User: A site on bacterial 5-hydroxyisourate hydrolase mixes greasy leucines with histidines, charged side chains and exposed backbone. How can a nanobody cover the nonpolar parts while satisfying the polar ones?

Target: MISTHILDTTKGVAAKGVAVTLEKQEGASWTKIGSDKTNADGRIVFDCPKVAGVYRLTFMVEDYFKGEEHFFMNTPIIFNIKNTERKYHVPMLLNPYGYSTYRGT

Starting nanobody: QLQLVESGGGLVQPGGSLRLSCEASGFTLSGYVSGWYRQAPGKQRELVAFIVNERLIKYADSVKGRFTISRDNAKNTVYLQMNSLRPEDTAIYYCATFRFTFRPDEGMKSYWGKGTPVTVSS

Modelled complex:
Amino acid sequence: MISTHILDTTKGVAAKGVAVTLEKQEGASWTKIGSDKTNADGRIVFDCPKVAGVYRLTFMVEDYFKGEEHFFMNTPIIFNIKNTERKYHVPMLLNPYGYSTYRGT
Amino acid sequence: QLQLVESGGGLVQPGGSLRLSCEASGFTLSGYVSGWYRQAPGKQRELVAFIVNERLIKYADSVKGRFTISRDNAKNTVYLQMNSLRPEDTAIYYCATFRFTFRPDEGMKSYWGKGTPVTVSS
Repeated sequence: MISTHILDTTKGVAAKGVAVTLEKQEGASWTKIGSDKTNADGRIVFDCPKVAGVYRLTFMVEDYFKGEEHFFMNTPIIFNIKNTERKYHVPMLLNPYGYSTYRGT
Repeated sequence: QLQLVESGGGLVQPGGSLRLSCEASGFTLSGYVSGWYRQAPGKQRELVAFIVNERLIKYADSVKGRFTISRDNAKNTVYLQMNSLRPEDTAIYYCATFRFTFRPDEGMKSYWGKGTPVTVSS
């Protein structure tokens, strides 16, 4: 239902081994849906219930850049799912000093 | 045949302009991340610019304000307009695209062109 890809835009390659956690907001707190590391293609697919609400993907980018100069440690991305009839893809375009994310197709 | 073909490189004087084109065949660029990279002699390949869509475009600091990336999905082509060219812009310029998909049997696909040389000298 929810998937992500991470592209290392500096190198033009998939970012393997990045830990990512998916959570759903339940009232004032966050419930963990799943946690995984990106595969060789930079991909994770989370099997989650078809439930509308606010979700958070947290990308643990620090370990990917360990040994290199970088700025970001963890990057939480919060988004709202209203239409449960579709799949959602939330990629990250990552470099040592910045990132971009968007709703993919 | 899935390929990217760059064109528009050449020799230009400092301060001049060039427009690079990258045409995709065998697949459509819509929904892909497209970018330009360059490699000067004796240097590592570096990102110049990438485009996801009209609202998500990024440039390397060294080219910001001088170069413009764009994409024409109807022509299946990515462009790099290079203005105010400097000798340090001399490099081979490569087009690259990256496909993200929900399909679990398709990993991230990357396609690279063979490159088009750009020389900026007086």

Model: We can follow that through mutations, comparing each design with the current lead, initially your starting nanobody. All structures and outcomes here are computed, and none comes from measurement. Numbering is sequential along each chain and follows no antibody scheme.

User: The first design changes Arg103 to Lys in the binder's CDR3 loop, where the arginine grazes target Arg43. Is it predicted to hold on as well as before?

Model: Yes, about as well, so the current lead stays. Lys103 makes a backbone hydrogen bond with target Arg43, and keeping a long, positive side chain probably changes little.

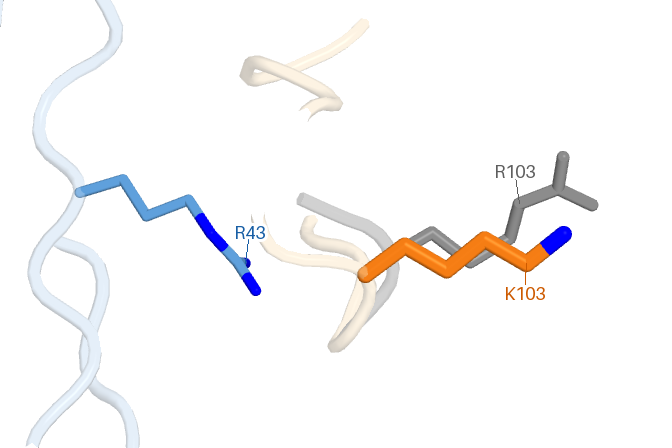
Arg103 to Lys beside target Arg43, with the old side chain gray, the new one orange and target residues blue. Each close-up shows one of several predicted models, with close polar atoms joined by dashes; the description keeps to bonds found in a majority of the models.

User: Binder Val52, in CDR2, rests against target Tyr102. Is Val52 to Glu a predicted gain, loss or neutral change?

Model: A loss. The design has no reliable modelled pose, so its contacts are unknown, but a carboxylate plausibly suits that aromatic ring less than valine does.

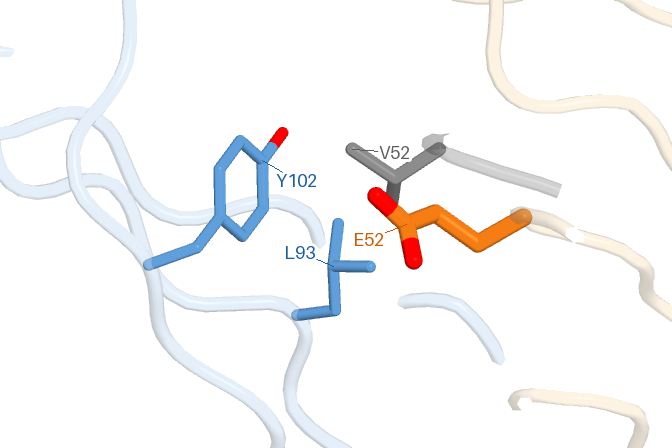
Val52 to Glu, with target Leu93 and Tyr102.

User: Consider Thr101 to Tyr with Phe102 to Leu in CDR3. Both original residues make backbone hydrogen bonds with target Arg43, and the phenylalanine touches target Lys87, His89 and Thr105. Does the pair raise, lower or preserve predicted binding?

Model: It preserves it and is not adopted. Both backbone bonds survive, perhaps explaining the tolerance, and Leu102 still meets target His89. Binder Arg45 gains a hydrogen bond to the backbone of target Lys11, while binder Met108 leaves target Val13.

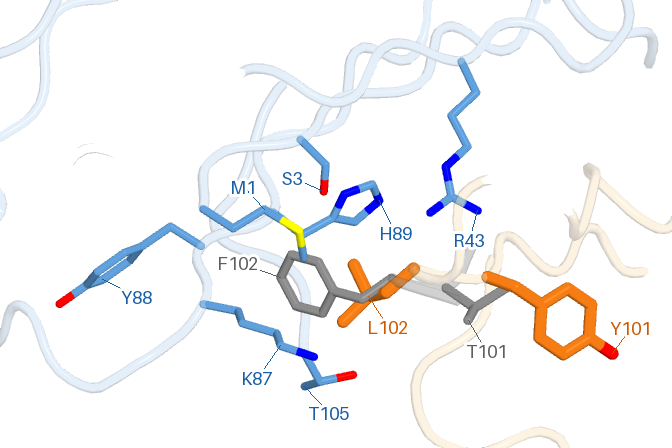
Thr101 to Tyr and Phe102 to Leu, with target Arg43, Lys87, His89 and Thr105.

User: CDR3's Phe98 lies against target Leu7 and Gly12. Does Phe98 to Arg improve binding?

Model: No, predicted binding becomes far worse, and no dependable pose emerges. Leucine and glycine offer no countercharge, so burying arginine there is probably costly.

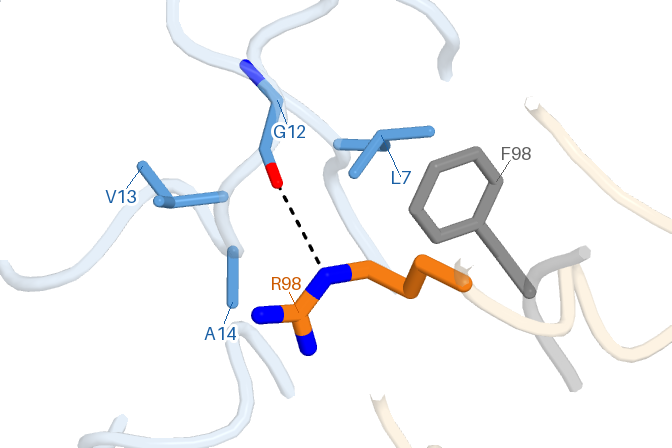
Phe98 to Arg, with target Leu7, Gly12, Val13 and Ala14.

User: Return to the binder pair beside target Arg43 and His89, now with Thr101 to Ser and Phe102 to Tyr. Which is expected to bind more tightly, this design or the current lead?

Model: Neither, so the lead stands. Ser101 keeps the backbone bond with target Arg43, while the new tyrosine only brushes target Thr105. The phenylalanine's packing may be dispensable.

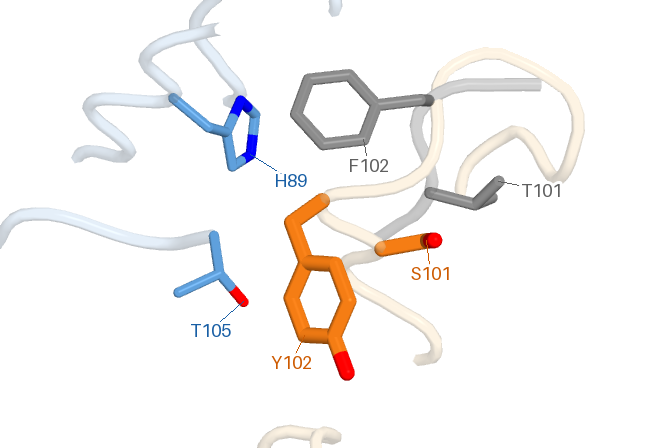
Thr101 to Ser and Phe102 to Tyr near target His89 and Thr105, with the old binder laid onto the new pose.

User: Binder Lys58, in CDR2, skims target Ser100, and binder Phe98 covers target Leu7 and Gly12. With Lys58 to Leu and Phe98 to Asn, does the nanobody hold on as well?

Model: No, it is predicted to hold on less well, and its placement is uncertain. Losing nonpolar cover over target Leu7 is a plausible cause, though either mutation could contribute.

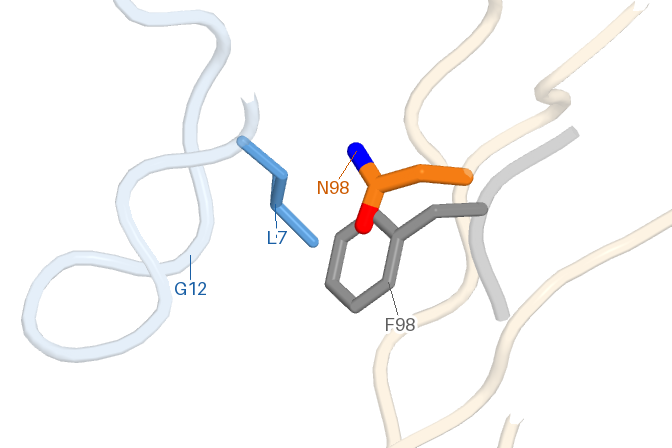
Phe98 to Asn, with target Leu7 and Gly12.

User: CDR2's Leu56 sits against target Ser100 and Tyr102. How would you label Leu56 to Tyr: gain, loss or neutral?

Model: A predicted loss. There is no trustworthy pose to inspect, but the larger, rigid ring may not fit where leucine does.

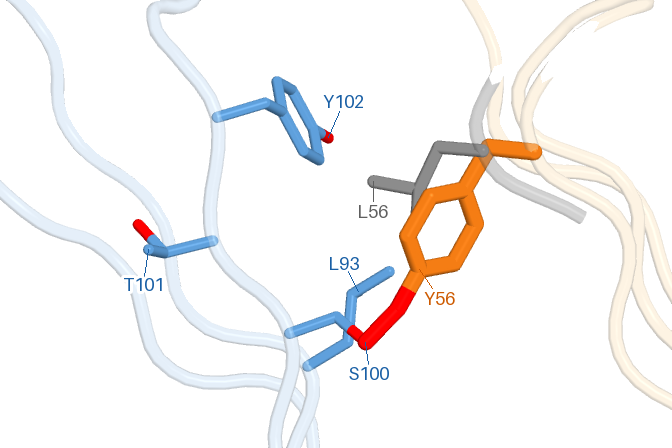
Leu56 to Tyr, with target Leu93, Ser100 and Tyr102.

User: Take Met108 to Phe in CDR3, where methionine contacts target Leu7, Val13 and Ala14. Does predicted binding rise, fall or stay level?

Model: It rises, and this design becomes the current lead. Phe108 keeps those contacts and adds packing and a backbone hydrogen bond with target Asp41. Binder Glu106 gains a backbone bond with target Arg43, though binder Tyr37 leaves target Gly12. A rigid ring probably fills this nonpolar patch better than a flexible chain.

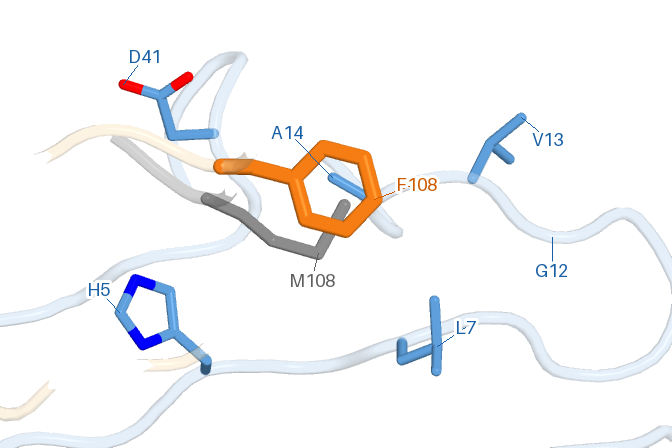
Met108 to Phe, with target Leu7, Val13, Ala14 and Asp41.

User: Binder Phe108 now occupies that patch, while binder Lys58 hardly reaches target Ser100. Does Lys58 to Tyr with Phe108 to Met improve binding?

Model: No, it worsens predicted binding. Tyr58 only grazes target Asn95, and Met108 retains just target Ala14. Undoing the favorable phenylalanine likely matters, while the tyrosine's own effect is unclear.

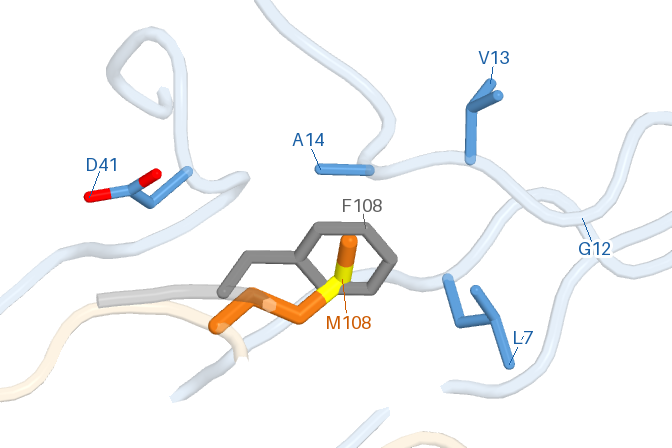
Phe108 to Met, with target Leu7, Val13, Ala14 and Asp41.

User: Another design pairs Phe108 to Met, on the same patch, with Thr101 to Ser, at a backbone bond with target Arg43. Does it or the current lead bind more tightly?

Model: The current lead, by prediction. Ser101 keeps its bond and Met108 touches target Leu7, Val13 and Ala14, but the target Asp41 contacts vanish, as does binder Glu106's bond with target Arg43. Since serine was tolerated earlier, methionine is the likelier cause.

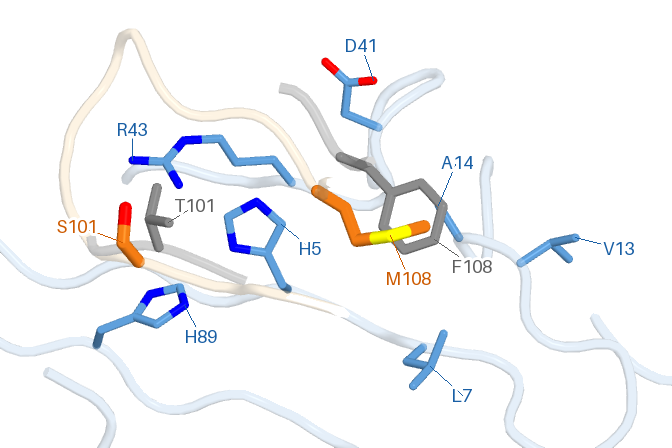
Thr101 to Ser and Phe108 to Met, with target Leu7, Asp41 and Arg43.

User: Phe98 to Tyr adds a hydroxyl to the binder ring over target Leu7 and Gly12. Does the design hold on as well as before?

Model: No, its predicted hold is far weaker, with no convincing pose. The ring may fit too snugly to leave room or a partner for a hydroxyl.

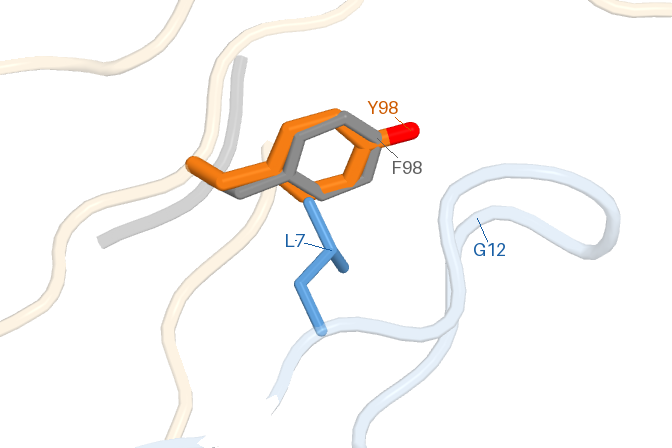
Phe98 to Tyr, with target Leu7 and Gly12.

User: In the lead's CDR3, Phe100 contacts target His5, Leu7, Pro91 and Leu93, and Thr101 has its backbone bond with target Arg43. Is Phe100 to Glu with Thr101 to Trp a gain, a loss or neutral?

Model: A predicted loss. Those contacts give way to Glu100 against target Tyr102 and Trp101 against target Thr105. Elsewhere, binder Tyr37 and Trp112 reach target Gly12, and binder Phe108 reaches target His5. Uncovering the leucines may outweigh these additions, but neither mutation is isolated.

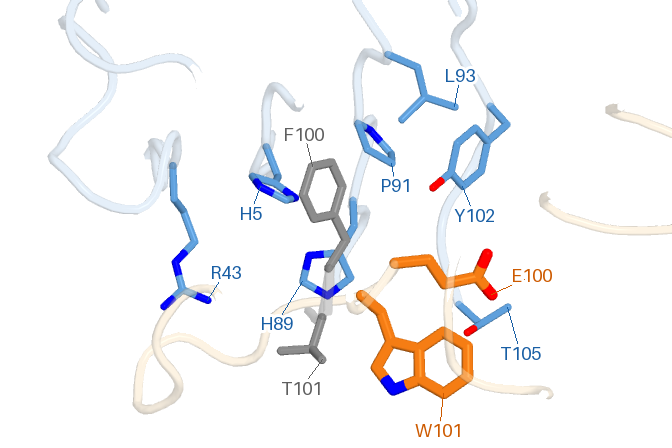
Phe100 to Glu and Thr101 to Trp, with target His5, Leu93, Tyr102 and Thr105.

User: Consider Lys58 to Arg, at the binder's glancing contact with target Ser100, plus Phe100 to Leu, on the surface around target His5 and Leu7. What happens to predicted binding?

Model: It rises, and both mutations enter the current lead. Arg58 hydrogen-bonds to target Ser100. Leu100 keeps target His5 and Leu7 and adds a backbone bond with target His89, while binder Glu106 loses its bond with target Arg43. Arginine's reach and leucine's smaller nonpolar shape could each help, and their shares cannot be separated.

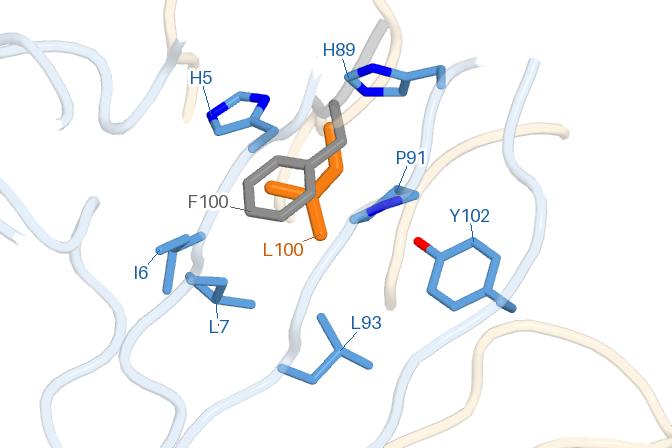
Phe100 to Leu, with target His5, Leu7, His89 and Pro91.

User: CDR3's Gly107 lightly touches target Asp41 and Arg43. Does Gly107 to Asn improve binding?

Model: No, it is predicted to be roughly neutral, so glycine stays. Asn107 leans on target Asp41, binder Val33 meets target Leu93, and binder Glu106 regains its backbone bond with target Arg43. The contacts don't explain why no benefit follows.

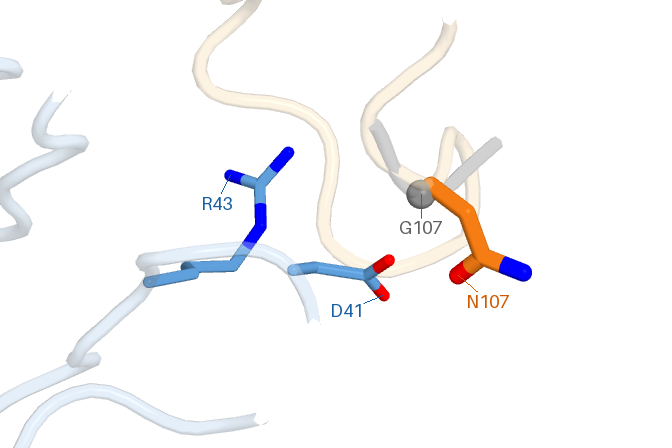
Gly107 to Asn, with target Asp41 and Arg43.

User: CDR2's Phe50 presses against target Thr9 and Leu93. Compare Phe50 to Asn with the current lead: which is modelled to bind more tightly?

Model: The current lead. Asn50 scarcely reaches either target residue, suggesting that a short, polar amide cannot replace the ring's broad nonpolar face.

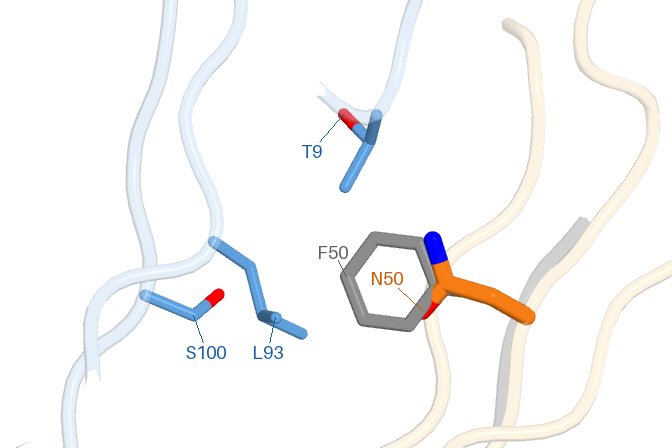
Phe50 to Asn, with target Thr9, Leu93 and Ser100.

User: With Phe98 to Met, replacing the binder ring on target Leu7 and Gly12, does the nanobody keep its grip?

Model: Its predicted grip is weaker. Met98 touches both target residues, so the contacts alone don't explain the drop. A flat, rigid ring probably matches this surface better.

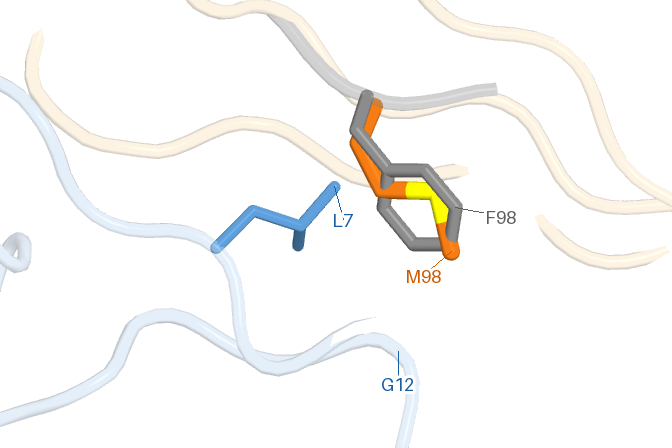
Phe98 to Met, with target Leu7 and Gly12.

User: Binder Phe102 now touches target Met1, Lys87 and His89 and bonds backbone to backbone with target Thr105. Is Phe102 to Asn a gain, a loss or neutral?

Model: A predicted gain, making this the current lead. Asn102 keeps that bond, packs against target His89 and Thr105, and adds a hydrogen bond to the latter's backbone. Binder Pro104 meets target Val45, and binder Gly107 gains a backbone bond with target Arg43. The ring already looked dispensable, and an amide may better satisfy the target's polar chain end.

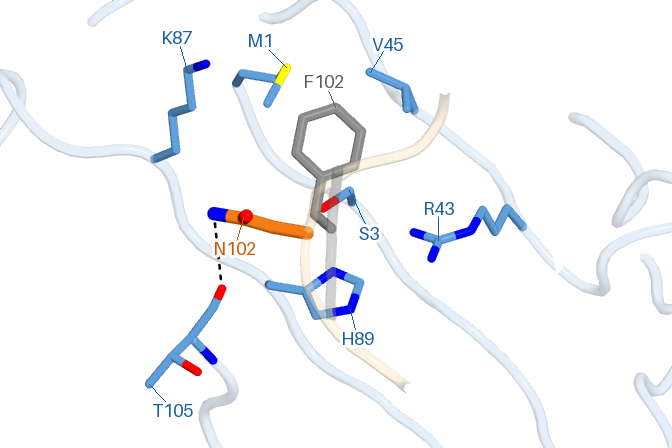
Phe102 to Asn, with target Met1, Lys87, His89 and Thr105.

User: CDR3's Glu106 has no lasting target contact in this lead. Does Glu106 to Gly raise, lower or preserve predicted binding?

Model: It preserves it, and glutamate stays. Gly106 makes a backbone bond with target Arg43. Binder Asn102 also bonds to that arginine but stops packing against target Thr105, and binder Thr101 loses backbone bonds with target Arg43 and His89. These exchanges may cancel.

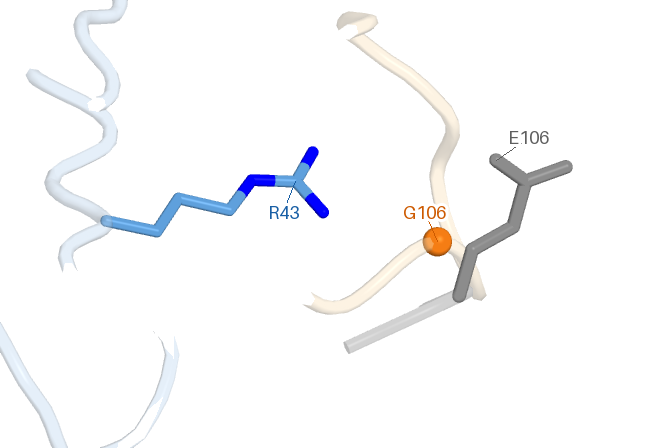
Glu106 to Gly, with target Arg43.

User: In CDR3, Arg99 grazes target His5 and Arg43, and Pro104 rests on target Val45. Does Arg99 to Asp with Pro104 to Asn improve predicted binding?

Model: Yes, and both are carried forward. Asp99 forms a salt bridge and a backbone bond with target Arg43, while Asn104 finds no consistent partner. Binder Leu100 adds target Ile6, Pro91 and Leu93. Binder Thr101 loses its backbone bonds with target Arg43 and His89, and binder Asn102 leaves that histidine. Turning charge repulsion into attraction is a likely reason, though removing proline may also let the loop resettle.

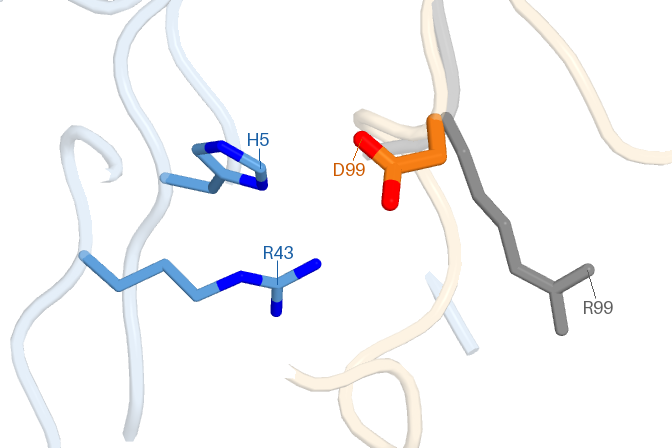
Arg99 to Asp, with target His5 and Arg43.

User: Which design is best overall?

Model: That one, which carries Lys58 to Arg, Arg99 to Asp, Phe100 to Leu, Phe102 to Asn, Pro104 to Asn and Met108 to Phe. Its predicted binding is far better than the start's, and its interface is modelled with confidence.

Final sequence: QLQLVESGGGLVQPGGSLRLSCEASGFTLSGYVSGWYRQAPGKQRELVAFIVNERLIRYADSVKGRFTISRDNAKNTVYLQMNSLRPEDTAIYYCATFDLTNRNDEGFKSYWGKGTPVTVSS

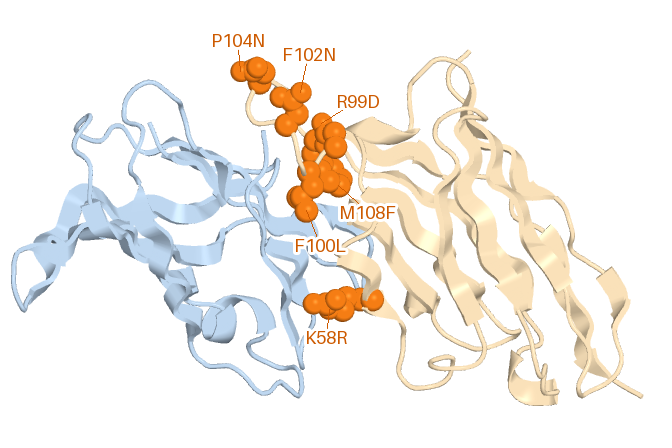
The whole final complex, with the target pale blue, the binder pale orange and side chains that differ from the start as orange spheres.

User: What does this target want from a binder?

Model: The predictions favor well-fitted nonpolar cover around target Leu7, supplied by binder Phe98, Leu100 and Phe108. Position 98 looks especially demanding, since every design replacing its phenylalanine fares worse. They also favor keeping binder Phe50, Val52 and Leu56 against the surface formed by target Thr9, Leu93, Ser100 and Tyr102.

Around that core, they favor polar partners: a small amide at binder 102, Asp99 and CDR3 backbone bonds facing target Arg43, and Arg58 reaching target Ser100. The support for binder Arg58, Asp99 and Leu100 comes only from paired mutations. Binder positions 103, 106 and 107 tolerate the changes tried.

On the binder, the predictions argue against arginine or tyrosine at 98 above all, and also against methionine at 98 or 108, a short polar residue at 50, a negative charge at 52 and a bulky ring at 56.